# Designing a minibinder against (d)CMP kinase

The target is the (d)CMP kinase of Kineothrix.

Target sequence: MAIDGNCGSGKSTLASLIAKVYECNLFHMDHYFLRPGQKTESRLKEAGGNVDYDRFSREIIGGLASRRGFWYRIYDCKNQVLGRPVPVSPQKINIVEGSYSMHPAFRCHYDLRIFLRIEEEEQQRRILERNGALMLKRFLDEWIPLENQYFQELSVEKQCDLVFLG

Starting minibinder sequence: GKLIEIMKKMANATSEEEAEKVLKELIEESDDKEEVLLLFLIGGYMMASKGKPKLLESMLKTLVNHYGGDDDEALDKAIKMFRELLKK

Co-folded model of the target and the binder:
Amino acid sequence: MAIDGNCGSGKSTLASLIAKVYECNLFHMDHYFLRPGQKTESRLKEAGGNVDYDRFSREIIGGLASRRGFWYRIYDCKNQVLGRPVPVSPQKINIVEGSYSMHPAFRCHYDLRIFLRIEEEEQQRRILERNGALMLKRFLDEWIPLENQYFQELSVEKQCDLVFLG
Amino acid sequence: GKLIEIMKKMANATSEEEAEKVLKELIEESDDKEEVLLLFLIGGYMMASKGKPKLLESMLKTLVNHYGGDDDEALDKAIKMFRELLKK
């Protein structure tokens, strides 16, 4: 299952809610941003290029396809640290949550694809309330434009099975 | 397929009667209780986030009426969670 959508739309909240009710695996796309040595000018201009979709495909998609226990690594982009291997046990429900979840490299592997939409004004209000004005400026200047390029150029919403207003 | 169309109807429901009907269609279409509950979690949460507590309550009553005799930990957790959301 993929939960994609605008930042501030409630993706993490929906994913966490399902995980409270079901024993499931929960994977986050923000654990798969590029490491500094992977950032090239051409890669950063690519729609969805700021995600290490090769590592995600190899570790998560490959691991889930094996239907056996496997390991993956979380990249903490804030602290620029690639974490220790994290064990994963097979589960019936596997959730990939975050913007870029519907990247073409792996979107064909989902049984259910959800897009959570949020209006621009409400998005800004939620980010301001949760993160403050300084972080809202960074979202508006850097992260939201990259996400919007991804959503538009790859027709992400049209590729999802369900679209909700968050 | 058919389940996706039912979920689209759930997202667009505007009355308690329509919400109940859509949930009954979901239950009838799926042979898998886990699938029904998962799709209800998604649709029910979206109704709560849109401020439609009466529709969610109607769907919750329908779910409990259909599955309420089952000894199912996931079902019990879902019922408790939504009842807490409805108190708000």

All structures and binding outcomes here come from computational prediction, and none is an experimental measurement.

## The strand face around the target's Phe164

What happens when the binder's Ile42 changes to Arg and its Met81 to Leu? Predicted affinity is far lower, and the starting design remains the incumbent, the best design so far. Ile42 rests on the target's Ile114 and Phe164, and Met81 on its Leu17 and Val21, but the variant has no reliable modelled pose. Burying a charge among nonpolar residues is a plausible cause, though the two changes are not tested separately.

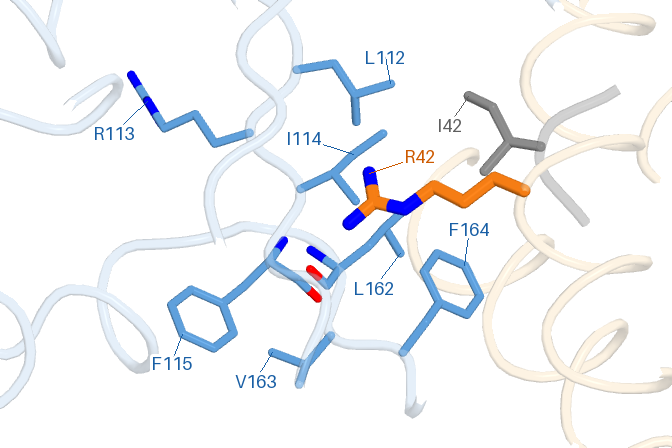
Ile42 to Arg, overlaid on the earlier design's pose near the target's Leu112, Ile114 and Phe164, with the old side chain gray, the new one orange and target residues blue. In every panel, a dashed line is a polar contact in that particular model; some don't hold up in repeat predictions, and the text doesn't count them.

What does changing the binder's Leu39 to Trp do? Predicted affinity is about the same, so the incumbent stays. Leu39 only grazes the target's Leu112, whereas Trp lies against both Leu112 and Leu162. Across the interface, the binder's Ala74 loses touch with the target's Tyr22, which may offset the gain.

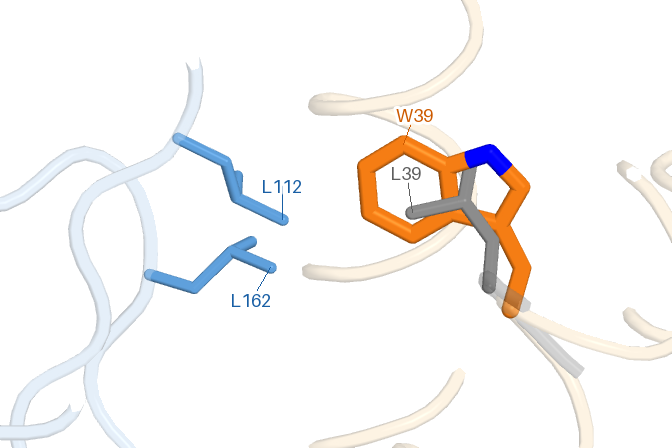
Leu39 to Trp, with the target's Leu112 and Leu162.

How does Ala11 to Asn, in the binder's first helix, fare? It is expected to enhance affinity, and the variant becomes the incumbent. Asn keeps the contact Ala had with the target's Phe164 and adds a hydrogen bond to the backbone of Val163. A short amide seems well suited to the polar backbone of this target strand.

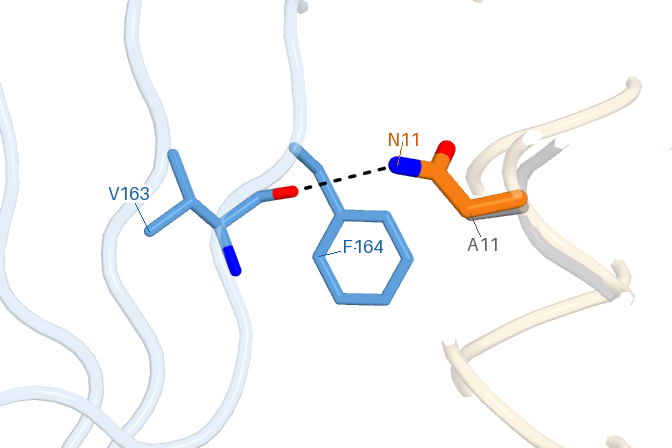
Ala11 to Asn, with the target's Val163 and Phe164.

What about Ile42 to Leu, in the binder's third helix? This variant is expected to be a much weaker binder and is set aside. In the incumbent, Ile42 touches the target's Met1, Ile114 and Phe164. Leu keeps Ile114 and reaches Leu14, but loses the other two. The side chains differ only in where they branch, which suggests that this site selects for shape as well as nonpolar character.

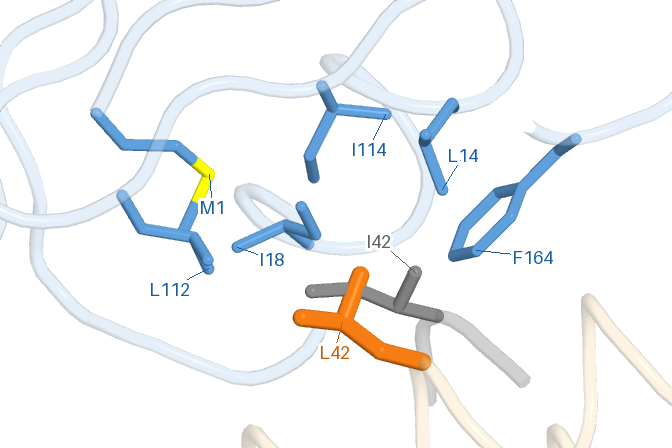
Ile42 to Leu, with the target's Met1, Leu14, Ile114 and Phe164.

## The target helix bearing Leu17 and Val21

What follows from Ala78 to Val with Met81 to Ile, both in the binder's fifth helix? The pair is predicted to boost binding, and both changes join the incumbent. Val78 meets the target's Val21, as Ala did, while Ile81 keeps Leu17 but gives up Val21. The binder's Ile42 also trades the target's Met1 for Ile18. Compact, branched side chains may seat the helices more snugly, but neither change can take the credit alone.

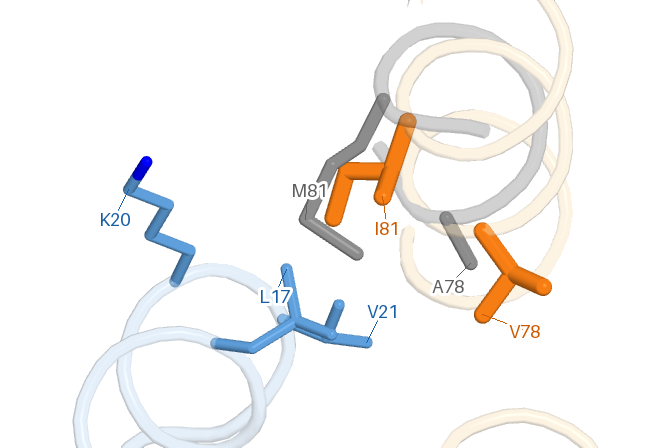
Met81 to Ile and Ala78 to Val, with the target's Leu17, Lys20 and Val21.

How does the binder respond to Ile81 to Trp? Predicted affinity is lower, and Ile81 stays. Both residues lean on the target's Leu17, so the larger ring gains no new partner. The contacts do not explain the drop.

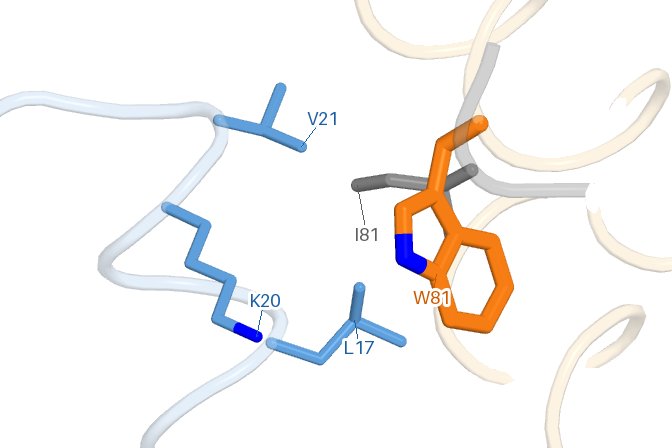
Ile81 to Trp, with the target's Leu17, Lys20 and Val21.

What is the effect of Leu41 to Glu in the binder's third helix? It is expected to reduce affinity sharply, leaving the incumbent in place. Leu41 covers the target's Leu17, Ile18 and Val21, while Glu retains only Val21. A carboxylate is costly to strip of water, and this hydrophobic patch probably offers nothing in return.

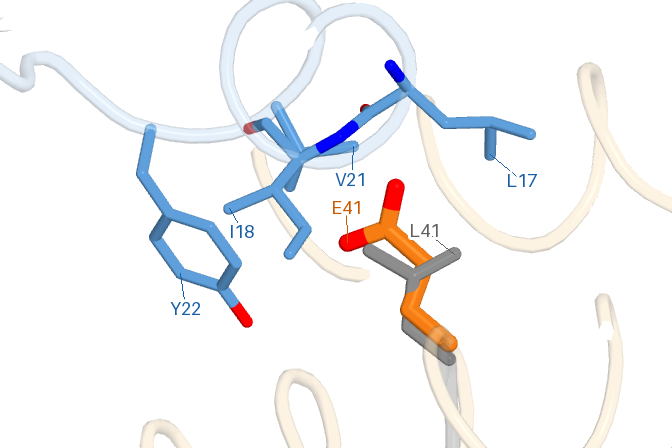
Leu41 to Glu, with the target's Leu17, Ile18, Val21 and Tyr22.

## The flanks near the target's Leu162 and Thr13

How do the binder changes Ile4 to Ser and Lys77 to Leu work out together? Predicted affinity is much lower, and neither is kept. Ile4 lies against the target's Asp161 and Leu162, and Ser replaces that packing with a hydrogen bond to the Asp161 backbone. Leu77 touches the target's Val21, as Lys did. The binder's Asn11 also loses its hydrogen bond, and its Ile42 parts from the target's Ile18 and Ile114. Lost nonpolar packing may be responsible, though either change could contribute.

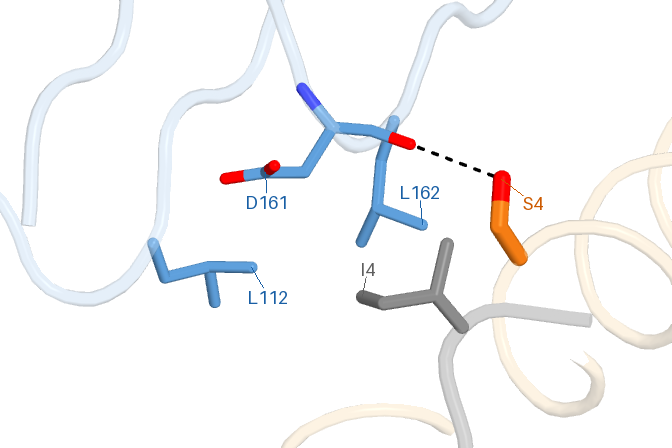
Ile4 to Ser, with the target's Leu112, Asp161 and Leu162.

What if the binder's Ile4 changes to Lys, with nothing else altered? The change is predicted to diminish binding and is dropped. Lys stays beside the target's Asp161 but forms no salt bridge, and contact with Leu162 disappears. Covering that leucine appears more useful than placing an opposite charge near the aspartate.

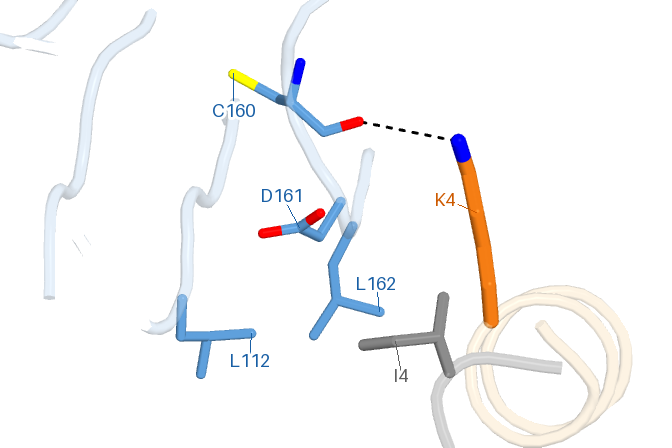
Ile4 to Lys, with the target's Asp161 and Leu162.

What comes of Ile4 to Leu together with Tyr45 to Phe in the binder? The result is expected to be a weaker binder, so the incumbent holds. Leu4 still meets the target's Asp161 and Leu162, and Phe45, like Tyr, meets Thr13, Leu14 and Leu17. The binder's Ile42 does slip off the target's Ile18, but the contacts cannot show whether the new branching or the missing hydroxyl matters.

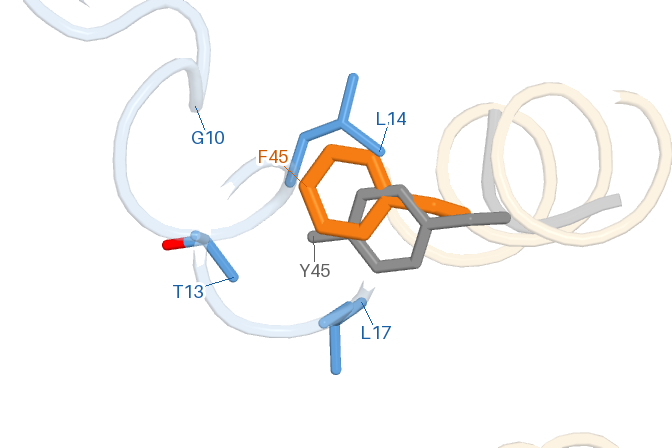
Tyr45 to Phe, with the target's Thr13, Leu14 and Leu17.

## Around the target's Tyr22

How does the binder fare with Leu38 to Trp and Lys50 to Val? Predicted affinity falls steeply, and both are discarded. Trp keeps Leu38's packing with the target's Met1, Ile18 and Tyr22 and adds Ile93 and Leu112. Val50 touches the target's Gly166, where Lys only brushed Leu165. However, the backbone hydrogen bonds from binder positions 34 and 38 to the target's Tyr22 vanish, and the binder's Ile42 and Ile81 each lose a contact. The bulky ring may prop the surfaces apart, although its effect is not isolated.

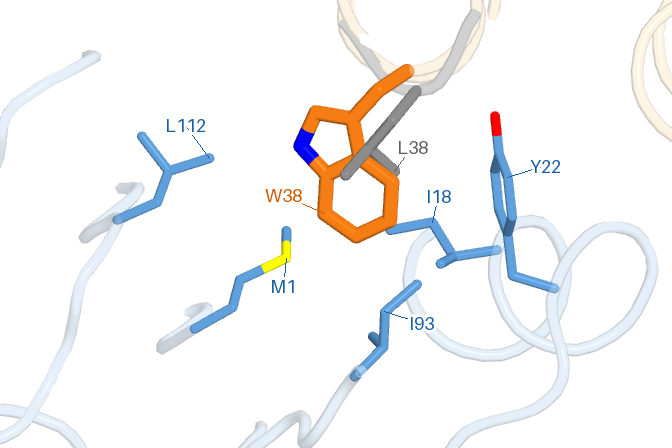
Leu38 to Trp, with the target's Met1, Ile18, Tyr22, Ile93 and Leu112.

What do Lys8 to Pro and Ala74 to Glu do to the binder? Together they are expected to reduce affinity, and the incumbent is unchanged. Lys8 only skims the target's Asp161 and Leu162, and Pro makes no lasting contact. Glu74 adds the target's Val21 to the Tyr22 contact Ala had. Proline may disturb the first helix, since the binder's Ile4 leaves the target's Leu162 and its Asn11 loses the hydrogen bond, but Glu could share the blame.

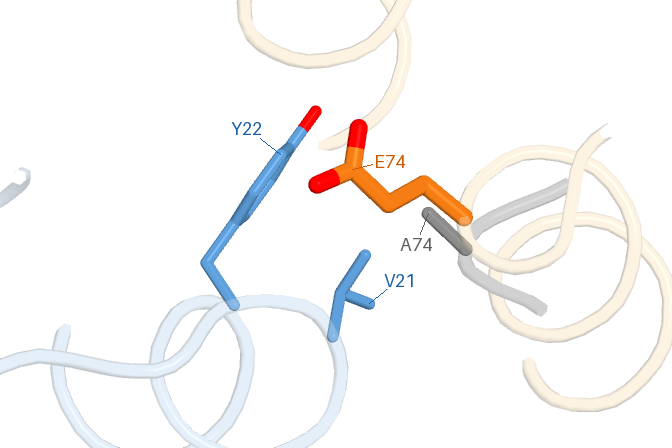
Ala74 to Glu, with the target's Val21 and Tyr22.

What happens with the binder's Leu38 changed to Asp? Predicted affinity is far lower, so Leu stays. It sits among the target's Met1, Ile18 and Tyr22, while the Asp variant yields no trustworthy pose. A short, charged side chain would presumably leave this nonpolar site unfilled and be poorly solvated there.

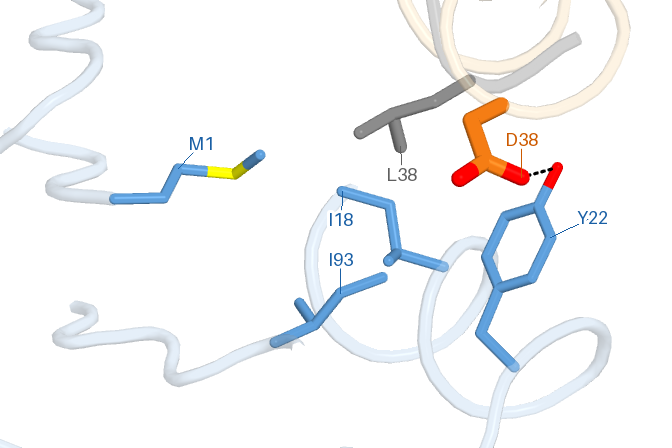
Leu38 to Asp, with the target's Met1, Ile18, Tyr22 and Ile93.

What is the outcome of the binder changes Glu34 to Phe and Lys77 to Glu? Predicted affinity is essentially unchanged, and neither is adopted. Phe34 keeps the backbone hydrogen bond to the target's Tyr22 and exchanges a salt bridge with Lys92 for packing against Tyr22, Lys92 and Ile93. Glu77 still touches the target's Val21. The salt bridge looks replaceable, though opposing effects could be cancelling.

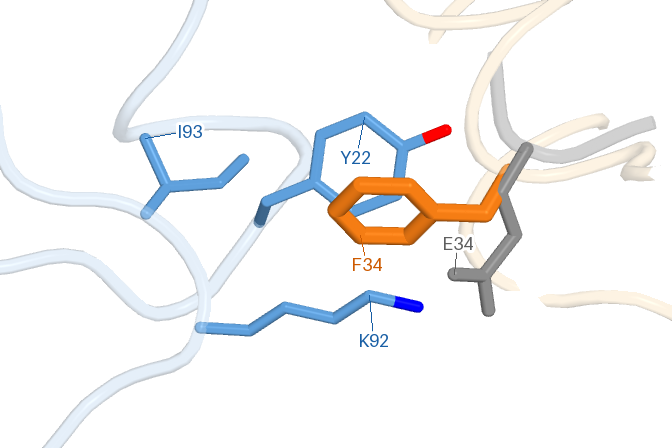
Glu34 to Phe, with the target's Tyr22, Lys92 and Ile93.

## The target's helix and its neighboring loops and strands

How do Leu41 to Ile and Tyr45 to Leu affect the binder? They are predicted to diminish binding and are not carried forward. Ile41 keeps the target's Leu17 and Val21 but misses Ile18, while Leu45 retains Tyr's partners, Thr13, Leu14 and Leu17. The binder's Ile42 also loses the target's Ile18, and its Leu38 loses Tyr22. Thinner coverage of the target helix is a likely cause, with each change's share unknown.

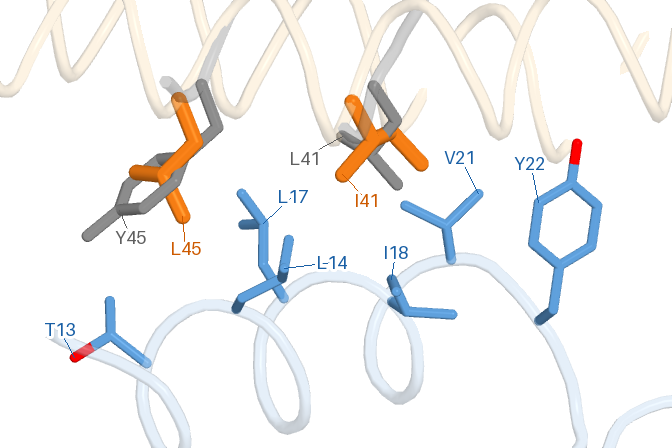
Leu41 to Ile and Tyr45 to Leu, with the target's Thr13, Leu14, Leu17, Ile18 and Val21.

What about changing the binder's Val78 to Leu? The variant is expected to be a weaker binder, and Val is retained. Val sits against the target's Val21, which Leu hardly reaches despite its extra length. Since Ala also makes this contact, the position seems to suit a small side chain.

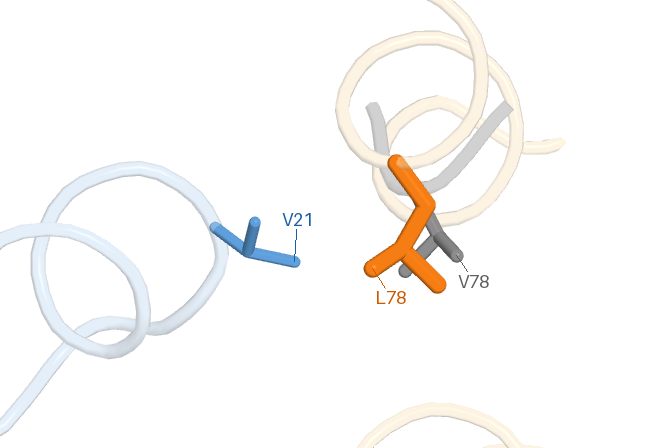
Val78 to Leu, with the target's Val21.

What results from Glu34 to Asp with Lys50 to Gln in the binder? Predicted affinity is higher, making this variant the incumbent. Asp34 gives up the salt bridge to the target's Lys92 but keeps the backbone hydrogen bond to Tyr22, adding another hydrogen bond and packing with that residue. Gln50 hydrogen-bonds to the backbone of the target's Leu165, which Lys scarcely touched. These gains apparently outweigh the contacts between the binder's Leu38 and the target's Tyr22, now lost, although their separate contributions are unknown.

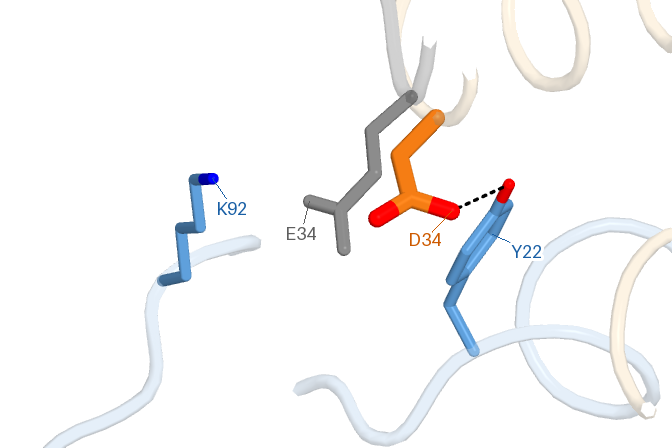
Glu34 to Asp, with the target's Tyr22 and Lys92.

What does Lys8 to Arg do in the binder's first helix? Predicted affinity is about level, and the incumbent stands. Lys makes only glancing contact with the target's Asp161 and Leu162, whereas Arg hydrogen-bonds to the Asp161 backbone. A bond at this edge may be worth little more than the bonds to water it replaces.

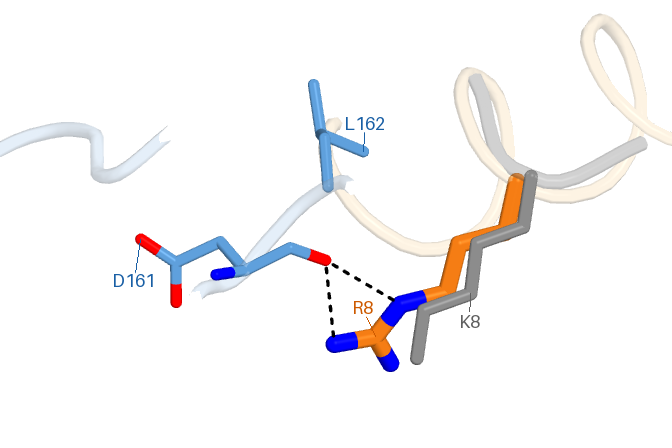
Lys8 to Arg, with the target's Asp161 and Leu162.

## What this target wants from a binder

The best design comes from round 17 and carries Ala11 to Asn, Glu34 to Asp, Lys50 to Gln, Ala78 to Val and Met81 to Ile. Its predicted affinity is far higher than the starting design's, and its interface is modelled with confidence.

Final minibinder sequence: GKLIEIMKKMNNATSEEEAEKVLKELIEESDDKDEVLLLFLIGGYMMASQGKPKLLESMLKTLVNHYGGDDDEALDKVIKIFRELLKK

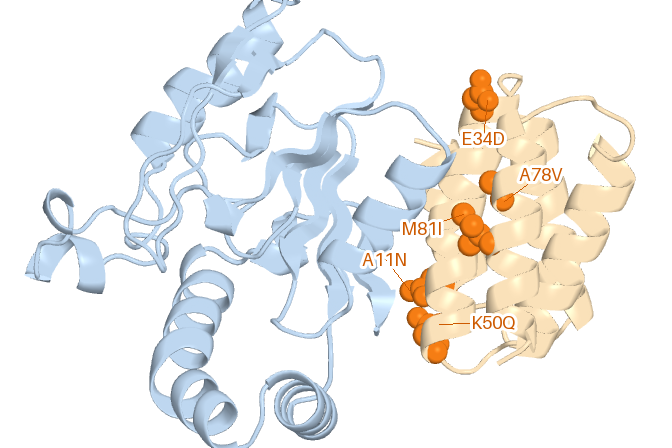
The final complex, with the target pale blue, the binder pale orange and side chains that differ from the start shown as orange spheres.

The predictions favor a closely fitted hydrophobic core on the binder's third helix. Leu38 covers the target's Met1 and Ile18, Leu41 covers Leu17, Ile18 and Val21, and Ile42 spans the target's helix and strands, from Leu14 to Phe164. The binder's Tyr45, on the target's Thr13, Leu14 and Leu17, and its Met46, on Leu116 and Phe164, extend this core, though neither is varied alone.

On the flanks, the predictions favor branched nonpolar residues in the binder: Ile4 on the target's Leu162, Val78 on Val21 and Ile81 on Leu17. At the rim they favor short polar groups, with the binder's Asn11 bonding to the target's Val163 backbone and, as a pair, its Asp34 and Gln50 bonding to Tyr22 and the Leu165 backbone.

The modelled outcomes argue against charge in the core, Lys at binder position 4, Leu at 42 or 78, and Trp at 81. Added contacts alone do not ensure higher predicted affinity, especially when the core's packing loosens.